# Shaping a minibinder against Leptospira SCO1/SenC

The starting design is a 64-residue minibinder with three helices, set against a helix and the neighbouring loops of its target, SCO1/SenC from Leptospira.

Target sequence: MDLSSAWETDQGKTVTFQKLAGEKFILSVFYTSCKTVCPLVIRDLKEMDRNRTFQNEKIVLVDIDAKDKAIDLENFRKREELNDRWILIRGTEPNIRELAAVLEINYRSNGPEIEHTVGKFEVSEDGQIRKIIERKPVLE

Starting binder: QDEDFDFTDEEIAKFYRDFDRFYDERKKKGSGSFQEILREFLKNMPSHERFREYLERFMRDIFQ

Modelled complex:
């Protein structure tokens, strides 16, 4: 992953994955018009956080709709009740395409909107990416 | 828009109000993983049948 690419937070600050990867962080994708699946992913991530699956890592959500603006990200933060541990970032179309390829996420406009992709990733301090796969317990 | 085409804002809001209530009640009584609680909710909520059918198309991707 190109860790030096610049992204913009919902507060207008510039960040890079290189700076974020100095500590382990959790990564997922979203877009602000995603009203059905994304709120479930957010709830799942919140539950994993409460269950101490995460050890105070920042949770980075990358907006994959390049048309979304910072105000759209601010509104999403409010709607989903996300506190300051959640880092919402937007980027250019090339940056998003590059990230999608690295994460092996389908990213393209089909008809009226971006194809939905659901994934949770752990990014280690050295920038290694691992998809988080949760196996169900076998219950009797 | 495919995911939003079949659902009004009101339908989506009702789904999340009902799910959040169900989830909070289940957490008070003990535990289940998020995925287990969601699956239980979807099986027992006939008023959300269309939403369940939609999510079943993505269920493997979300919970696997």
């Amino acid at each position: 992953m190109d860790l030096s690419s610049a992204w913009e937070t919902d507060q207008g600050k510039t960040v890079t994955f290189q700076k974020l990867a100095g500590e382990k962080f959790i990564l997922s994708v979203f877009y602000t018009s995603c009203k059905t699946v994304c709120p479930l992913v957010i709830r799942d991530l919140k539950e994993m956080d409460r269950n101490r699956t995460f050890q105070n890592e920042k949770i980075v959500l990358v907006d994959i709709d390049a048309k979304d603006k910072a105000i759209d990200l601010e509104n999403f933060r409010k709607r989903e009740e996300l506190n300051d541990r959640w880092i919402l970032i937007r980027g250019t179309e090339p940056n998003i395409r590059e990230l999608a390829a690295v994460l092996e996420i389908n990213y393209r406009s089909n008809g009226p909107e971006i194809e939905h992709t659901v994934g949770k990733f752990e990014v280690s301090e050295d920038g290694q990416i691992r998809k988080i796969i949760e196996r169900k317990p076998v219950l009797e | 828009q495919d995911e939003d085409f079949d659902f009004t804002d009101e339908e989506i809001a009702k789904f999340y109000r009902d799910f959040d209530r169900f989830y909070d009640e289940r957490k008070k009584k003990g535990s289940g993983s998020f995925q287990e609680i969601l699956r239980e909710f979807l099986k027992n909520m006939p008023s959300h049948e269309r939403f369940r059918e939609y999510l079943e198309r993505f269920m493997r991707d979300i919970f696997q």

All structures and outcomes described here are a model's predictions, plausible but not measured.

The binder's first helix runs along the target. At one end, binder D9 and I12 meet the target loop carrying K35 and T36. In the middle, binder Y16 lies over target P39, L40 and R43, while binder F19 and D20 also engage that arginine. At the other end, binder Y23 and K27 make polar contacts with target E47. From the second and third helices, binder F34, L38 and L55 gather around target L40, and binder F51 and Y54 rest against target T36.

Each variant is built from the best design so far, called the reference, and compared with it. The starting design is the first reference.

## The first helix, from target E47 to L40

Assessed together, Q1G and Y23F give a binder predicted to outperform the reference. Binder position 1, in the N-terminal loop, has no steady target contact before or after. At binder position 23, losing the hydroxyl replaces a hydrogen bond to target E47 with ring packing against the same residue. A glutamate has methylene groups below its charged tip, and these may suit a plain aromatic ring. In the second helix, binder Q35 and E36 gain contacts with target E134 and P137, respectively. Neither change can be credited alone, and both are carried forward in the new reference.

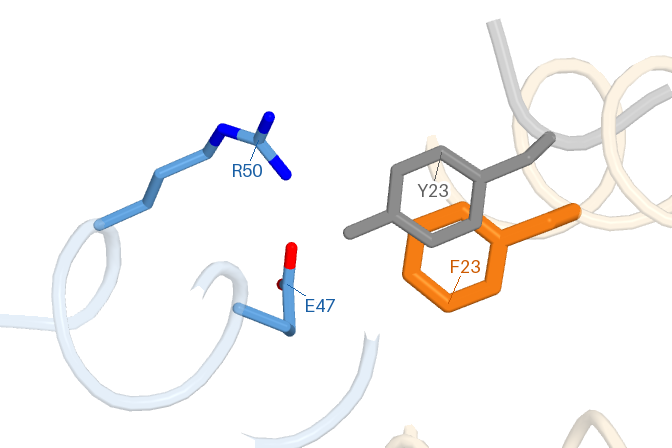
Y23F beside target E47 and R50, with the old side chain in gray, the new one in orange and the target's residues in blue. Each close-up shows one of several predicted models, with close polar atoms joined by dashes; a bond that most other predictions lack is treated as absent in the text.

In the model, F7Y, F19M and R57M render the binder less sticky toward the target. Binder M19 still lies against target L40 and R43, though a flexible methionine may fill that space less well than a flat ring. Binder loop position 7 loses a faint contact with target T36, and position 57, in the third helix, has no steady partner either way. Elsewhere, binder E36 leaves target P137, and binder M59 leaves target V37 and V118. The reference stays.

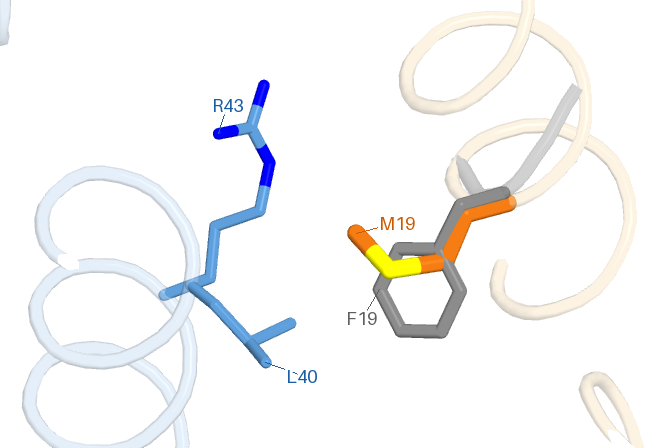
F19M beside target L40 and R43.

In the F15L and F23N variant, the predicted bond with the target is weaker than in the reference. Binder F15, in the first helix, reaches target L40, whereas the smaller leucine makes no steady contact. Binder N23 restores a hydrogen bond to target E47, but the pose shifts, and binder K27 trades its salt bridge with E47 for a place near the like-charged target R50. A new hydrogen bond evidently does not guarantee a better interface. Neither change is kept.

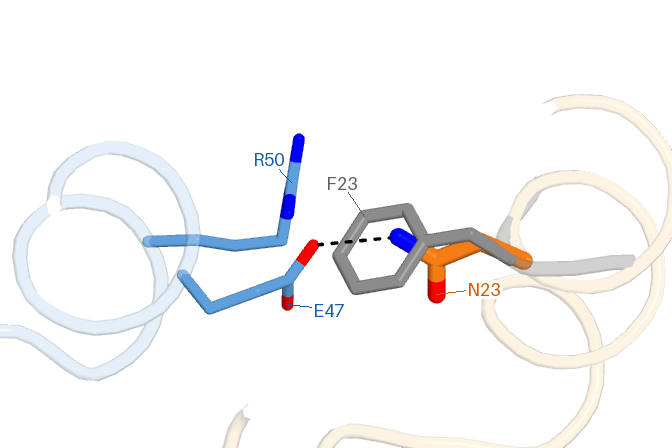
F23N with target E47 and R50, the old binder laid onto the new pose.

## The nonpolar patch around target V37, P39 and L40

Given D2N, F15L, K27Y and M59F, the model expects greatly diminished binding. It cannot place this variant with confidence, so only the old contacts offer clues. Binder D2 has no steady partner in the reference, but F15 touches target L40, binder K27 pairs with target E47, and binder M59, in the loop after the third helix, covers target V37 and V118. Tyrosine cannot keep the salt bridge, and a rigid ring may fit those valines poorly. The changes are dropped.

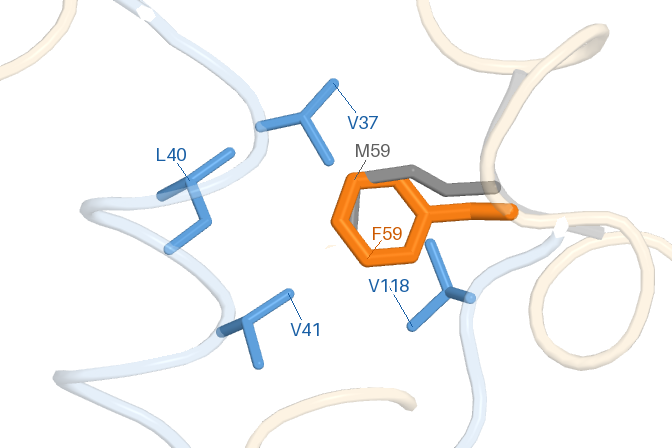
M59F among target V37, L40, V41 and V118.

For K27N, F34K, E36W and L38I, predicted binding to the target is far lower, and no reliable arrangement emerges. In the reference, binder F34 spreads across target L40, R43, D44 and E47, with binder L38 also on target L40 and binder E36 on target P137. Replacing the broad ring with a charged chain probably costs packing, and asparagine at binder position 27 removes the charge that complements target E47. The reference is unchanged.

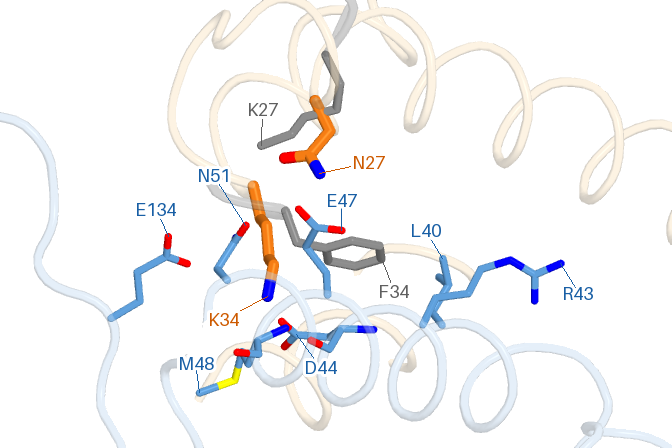
F34K and K27N near target L40, R43, D44 and E47, the variant laid onto the earlier design's pose.

The predicted consequence of E3D, Y16N, F19V and Y54F is greatly weakened binding. Binder Y16 covers target P39, L40 and R43 and hydrogen bonds to the backbone of target T36 and L40, while asparagine only grazes target K35 and P39. Binder V19 keeps target L40 but loses R43, and binder F54 keeps target V37 but loses both packing and a hydrogen bond with T36. Binder loop position 3 gives up a marginal contact with target P112. The pose shifts, plausibly because two central side chains shrink at once. None of this is retained.

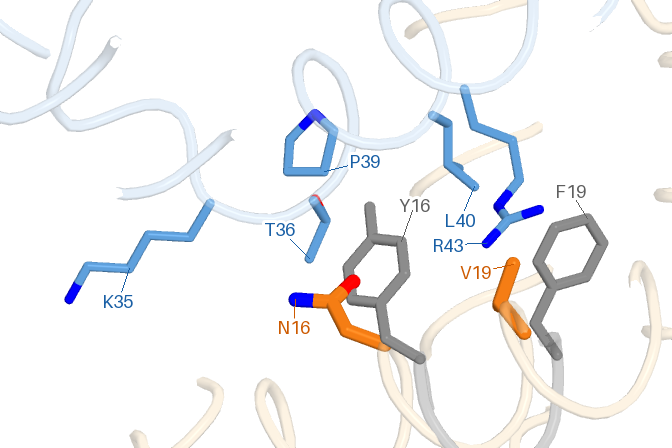
Y16N and F19V facing target K35, T36, P39, L40 and R43.

Assessed as a set, D4N, Y16L, Q35K and Y54M yield a binder expected to outperform the reference. Binder L16 gives up the tyrosine's hydrogen bonds yet still covers target P39, L40 and R43, suggesting that nonpolar coverage is what matters there. Binder K35 keeps the glutamine's contact with target E134 and adds a salt bridge to it. Binder M54 stays against target T36, without the hydrogen bond or the contact with target V37, and binder loop position 4 has no steady contact in either form.

Elsewhere, binder E3 gains a hydrogen bond to target Y31 and binder F15 meets target T36, while binder I12, F34 and E36 lose touch with target T36, E47 and P137, respectively. The salt bridge is an appealing explanation, but it is not isolated. All four changes enter the new reference.

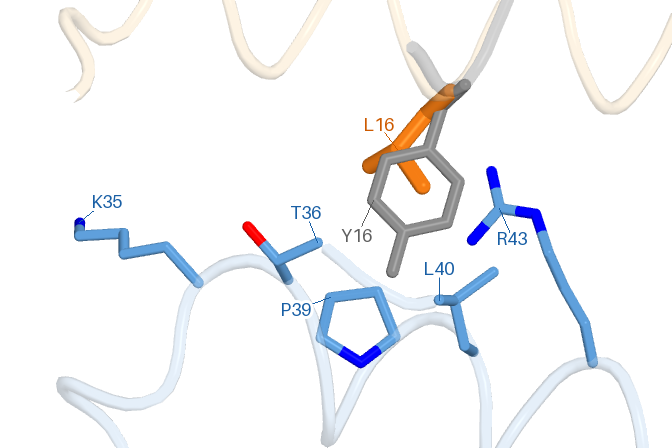
Y16L facing target K35, T36, P39, L40 and R43.

## The rings facing target R43, D44 and E47

As modelled, F23D and F34N make the binder much less sticky toward the target. Binder D23 has no steady contact where the ring lay against target E47, and the two negative charges may repel. Binder N34 leaves target L40, R43 and D44 and merely brushes target V138. As the binder moves, its L16 also loses target L40 and its M54 loses target T36. The rings may therefore help seat the whole binder, and the reference keeps them.

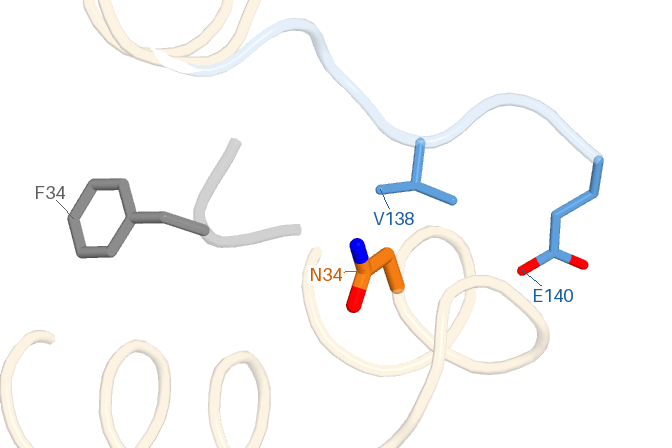
F34N with target V138 and E140, the old binder laid onto the new pose.

In the D9S, F15Y, F23S and F34E variant, the computed bond with the target is far weaker than in the reference. The pose is too uncertain to read. In the reference, binder D9 lightly touches target K35 and binder F15 rests on target T36. The rings at binder positions 23 and 34 again become polar side chains, and glutamate at 34 would bring a negative charge toward target D44, a likely penalty. These changes are discarded.

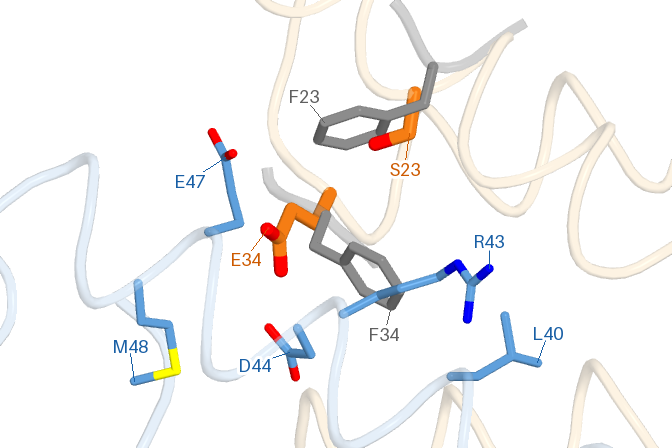
F34E and F23S near target L40, R43, D44 and E47, the variant laid onto the earlier design's pose.

## The middle of the first helix

Given D9N, F15L, L16V and D61H, the model expects sharply diminished binding and settles on no dependable pose. Valine is shorter than leucine and less comfortable in a helix, so binder position 16 may no longer span target P39, L40 and R43. Binder position 15 also loses the ring that meets target T36. Binder D9 and D61 contribute little direct contact in the reference, though their changes could still matter. The reference stands.

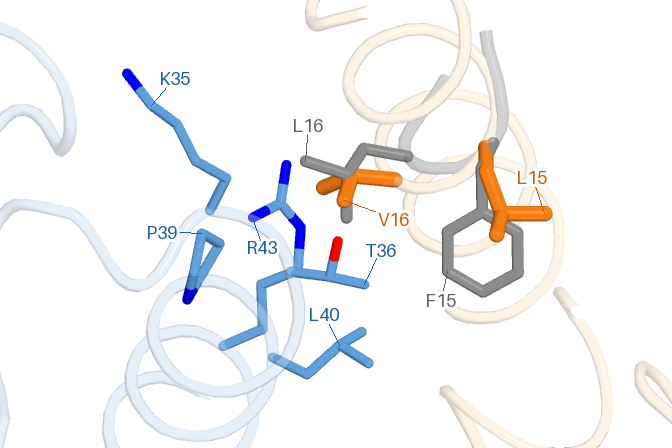
L16V and F15L near target T36, P39, L40 and R43, the variant laid onto the earlier design's pose.

For D9H, L16H and F19Y, modelled binding is much lower, with no trustworthy placement of the binder. Binder D9 only skims target K35, but binder L16 and F19 jointly cover target L40 and R43. Histidine and tyrosine bring polar groups into that patch, where burial without a hydrogen-bond partner could be costly. The variant is set aside.

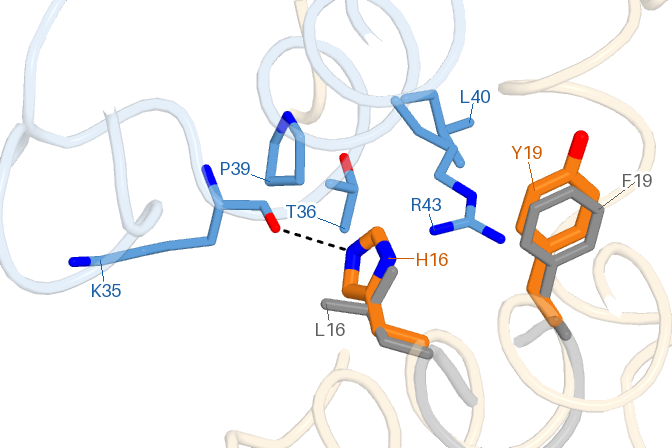
L16H and F19Y beside target P39, L40 and R43.

The expected consequence of G1A, L16F and F19P is severely weakened binding, and the new contacts cannot be established. Binder G1 has just a glancing contact with target E115. Proline at binder position 19 removes the ring from target L40 and R43 and, lacking a backbone amide hydrogen, probably distorts the helix. With that in the mix, the result says little about phenylalanine at 16. Nothing is carried forward.

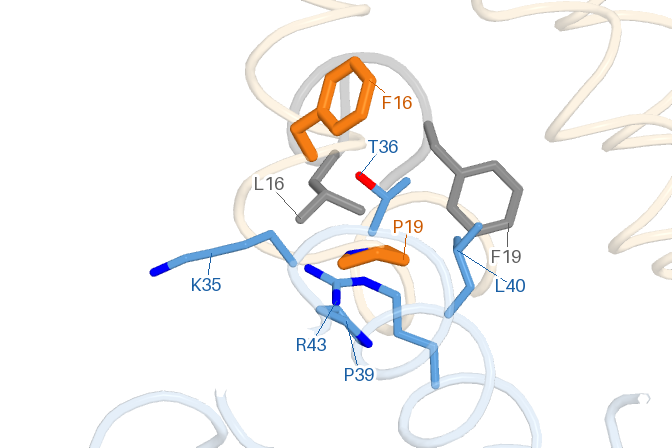
L16F and F19P near target P39, L40 and R43, the variant laid onto the earlier design's pose.

## The flanks, at target E134 and T36

In the prediction, F23Y, K35E and F51N leave the binder less sticky toward the target. Binder Y23 both touches and hydrogen bonds to target E47, but binder E35 puts a like charge beside target E134 in place of the salt bridge. Binder N51 loses the ring's contact with target T36. The pose shifts, taking binder F34 and L55 off target L40 and bringing binder F58 onto it. Repulsion and lost packing could both contribute, and the reference stays.

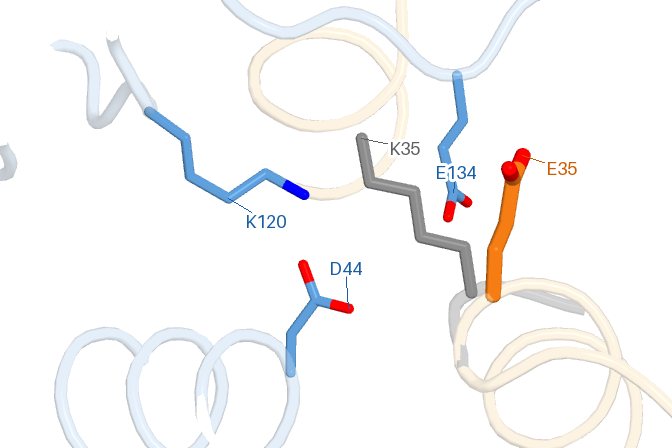
Binder K35E with target D44, K120 and E134.

In the D9Q and F51Q variant, the bond with the target is predicted to be far weaker than in the reference. Neither glutamine finds a steady partner. The binder shifts, its M54 leaving target T36 and its L55 leaving target L40, although its L38 and F58 gain contacts on the target helix. Since binder D9 hardly meets target K35, losing the F51 ring from target T36 seems the likelier cause, but the pair is not separated. Both changes are dropped.

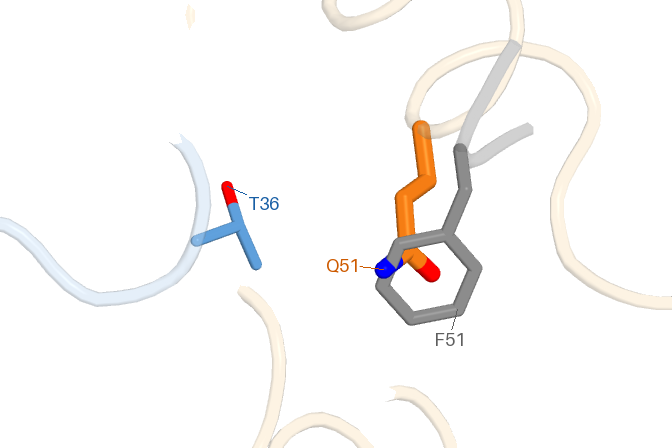
F51Q beside target T36.

Given L16A, K27Q and K35E, the model expects much diminished binding and offers no convincing pose. Alanine is probably too short to replace binder L16 over target P39, L40 and R43. The other changes remove the positive charges that pair with target E47 and E134, reversing the latter. Any of these could hurt, and the reference is retained.

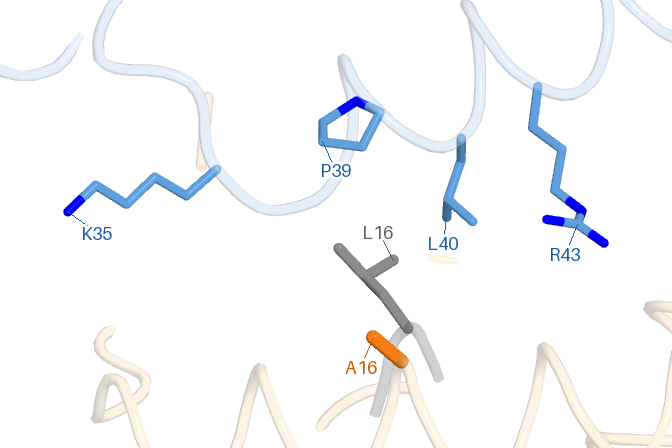
L16A facing target K35, P39, L40 and R43.

For I12Y, R39Y and M59L, computed binding is far lower. Binder I12 touches target K35, and the larger tyrosine also reaches target T36 and P39, hydrogen bonding to the T36 backbone. Binder Y39, in the second helix, finds target P137 and L139 where arginine had no steady partner. However, the pose shifts: binder L59 lacks the methionine's contacts with target V37 and L40, and binder F15 and F19 leave target T36 and L40, respectively. Contacts at the edges seem to come at the centre's expense. The changes are not kept.

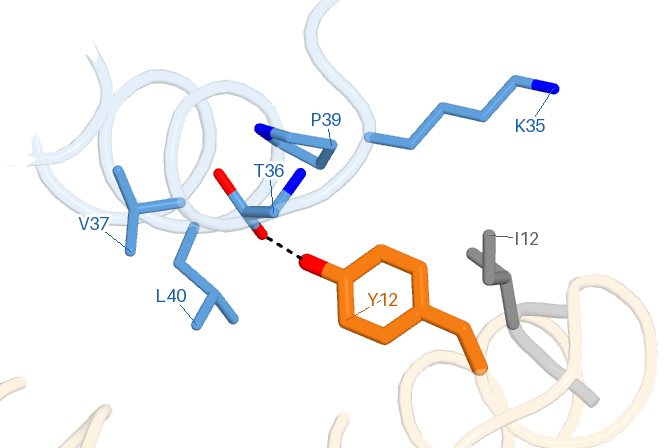
I12Y with target K35, T36, V37, P39 and L40.

Assessed in combination, I12S, H48Y and Q64N produce a binder predicted to outperform the reference. Binder S12 keeps the contact with target K35 and adds a hydrogen bond to target T36. A small hydroxyl side chain plausibly suits this polar loop without crowding it. Binder loop positions 48 and 64 have no steady target contact before or after, so the contacts point to serine, although indirect effects cannot be excluded. All three changes are carried forward.

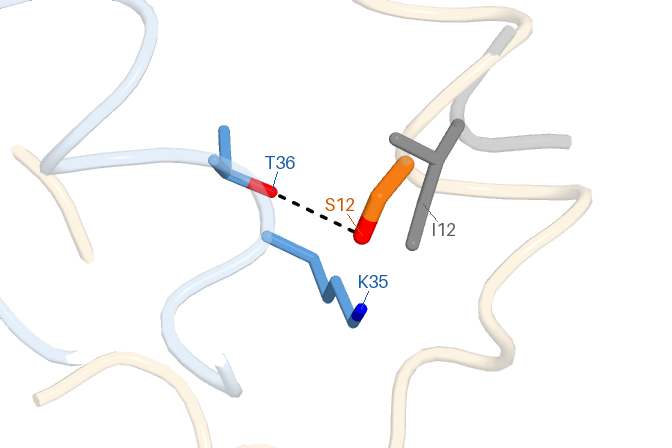
I12S beside target K35 and T36.

## The whole interface

The best design combines Q1G, D4N, I12S, Y16L, Y23F, Q35K, H48Y, Y54M and Q64N. It is predicted to bind far better than the starting design, and its interface is modelled with confidence.

Final binder: GDENFDFTDEESAKFLRDFDRFFDERKKKGSGSFKEILREFLKNMPSYERFREMLERFMRDIFN

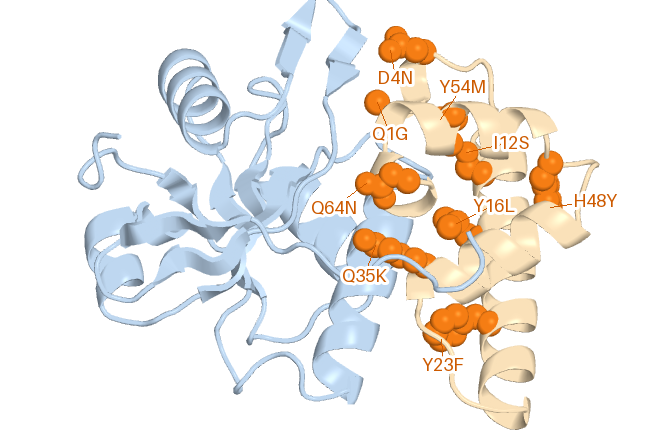
The whole final complex, with the target in pale blue, the binder in pale orange and the side chains that differ from the start as orange spheres.

The predictions favor a nonpolar centre over target V37, P39, L40 and the adjoining R43, supplied by binder L16, F19, F34, L55 and M59. Leucine is enough at 16, and phenylalanine is the preferred residue at 19 and 34. Around target T36, they favor rings at binder positions 15 and 51, with methionine accepted at 54 and a small hydrogen-bonding serine at 12. Because every variant combines changes, these preferences remain inferences.

Around that centre, they favor complementary charges: binder D20 with target R43, binder K27 with target E47 alongside the F23 ring, and binder K35 with target E134, despite the nearby positive charge of target K120. In the final model, binder D61 also pairs with target K131, and the binder's first three residues hydrogen bond to target Y31, K35, T36 and I114.

The predictions argue against shrinking the central side chains or making them polar, placing proline inside the first helix, setting acidic residues opposite target D44, E47 or E134, and adding bulk at the edges where it comes with a loss of central packing.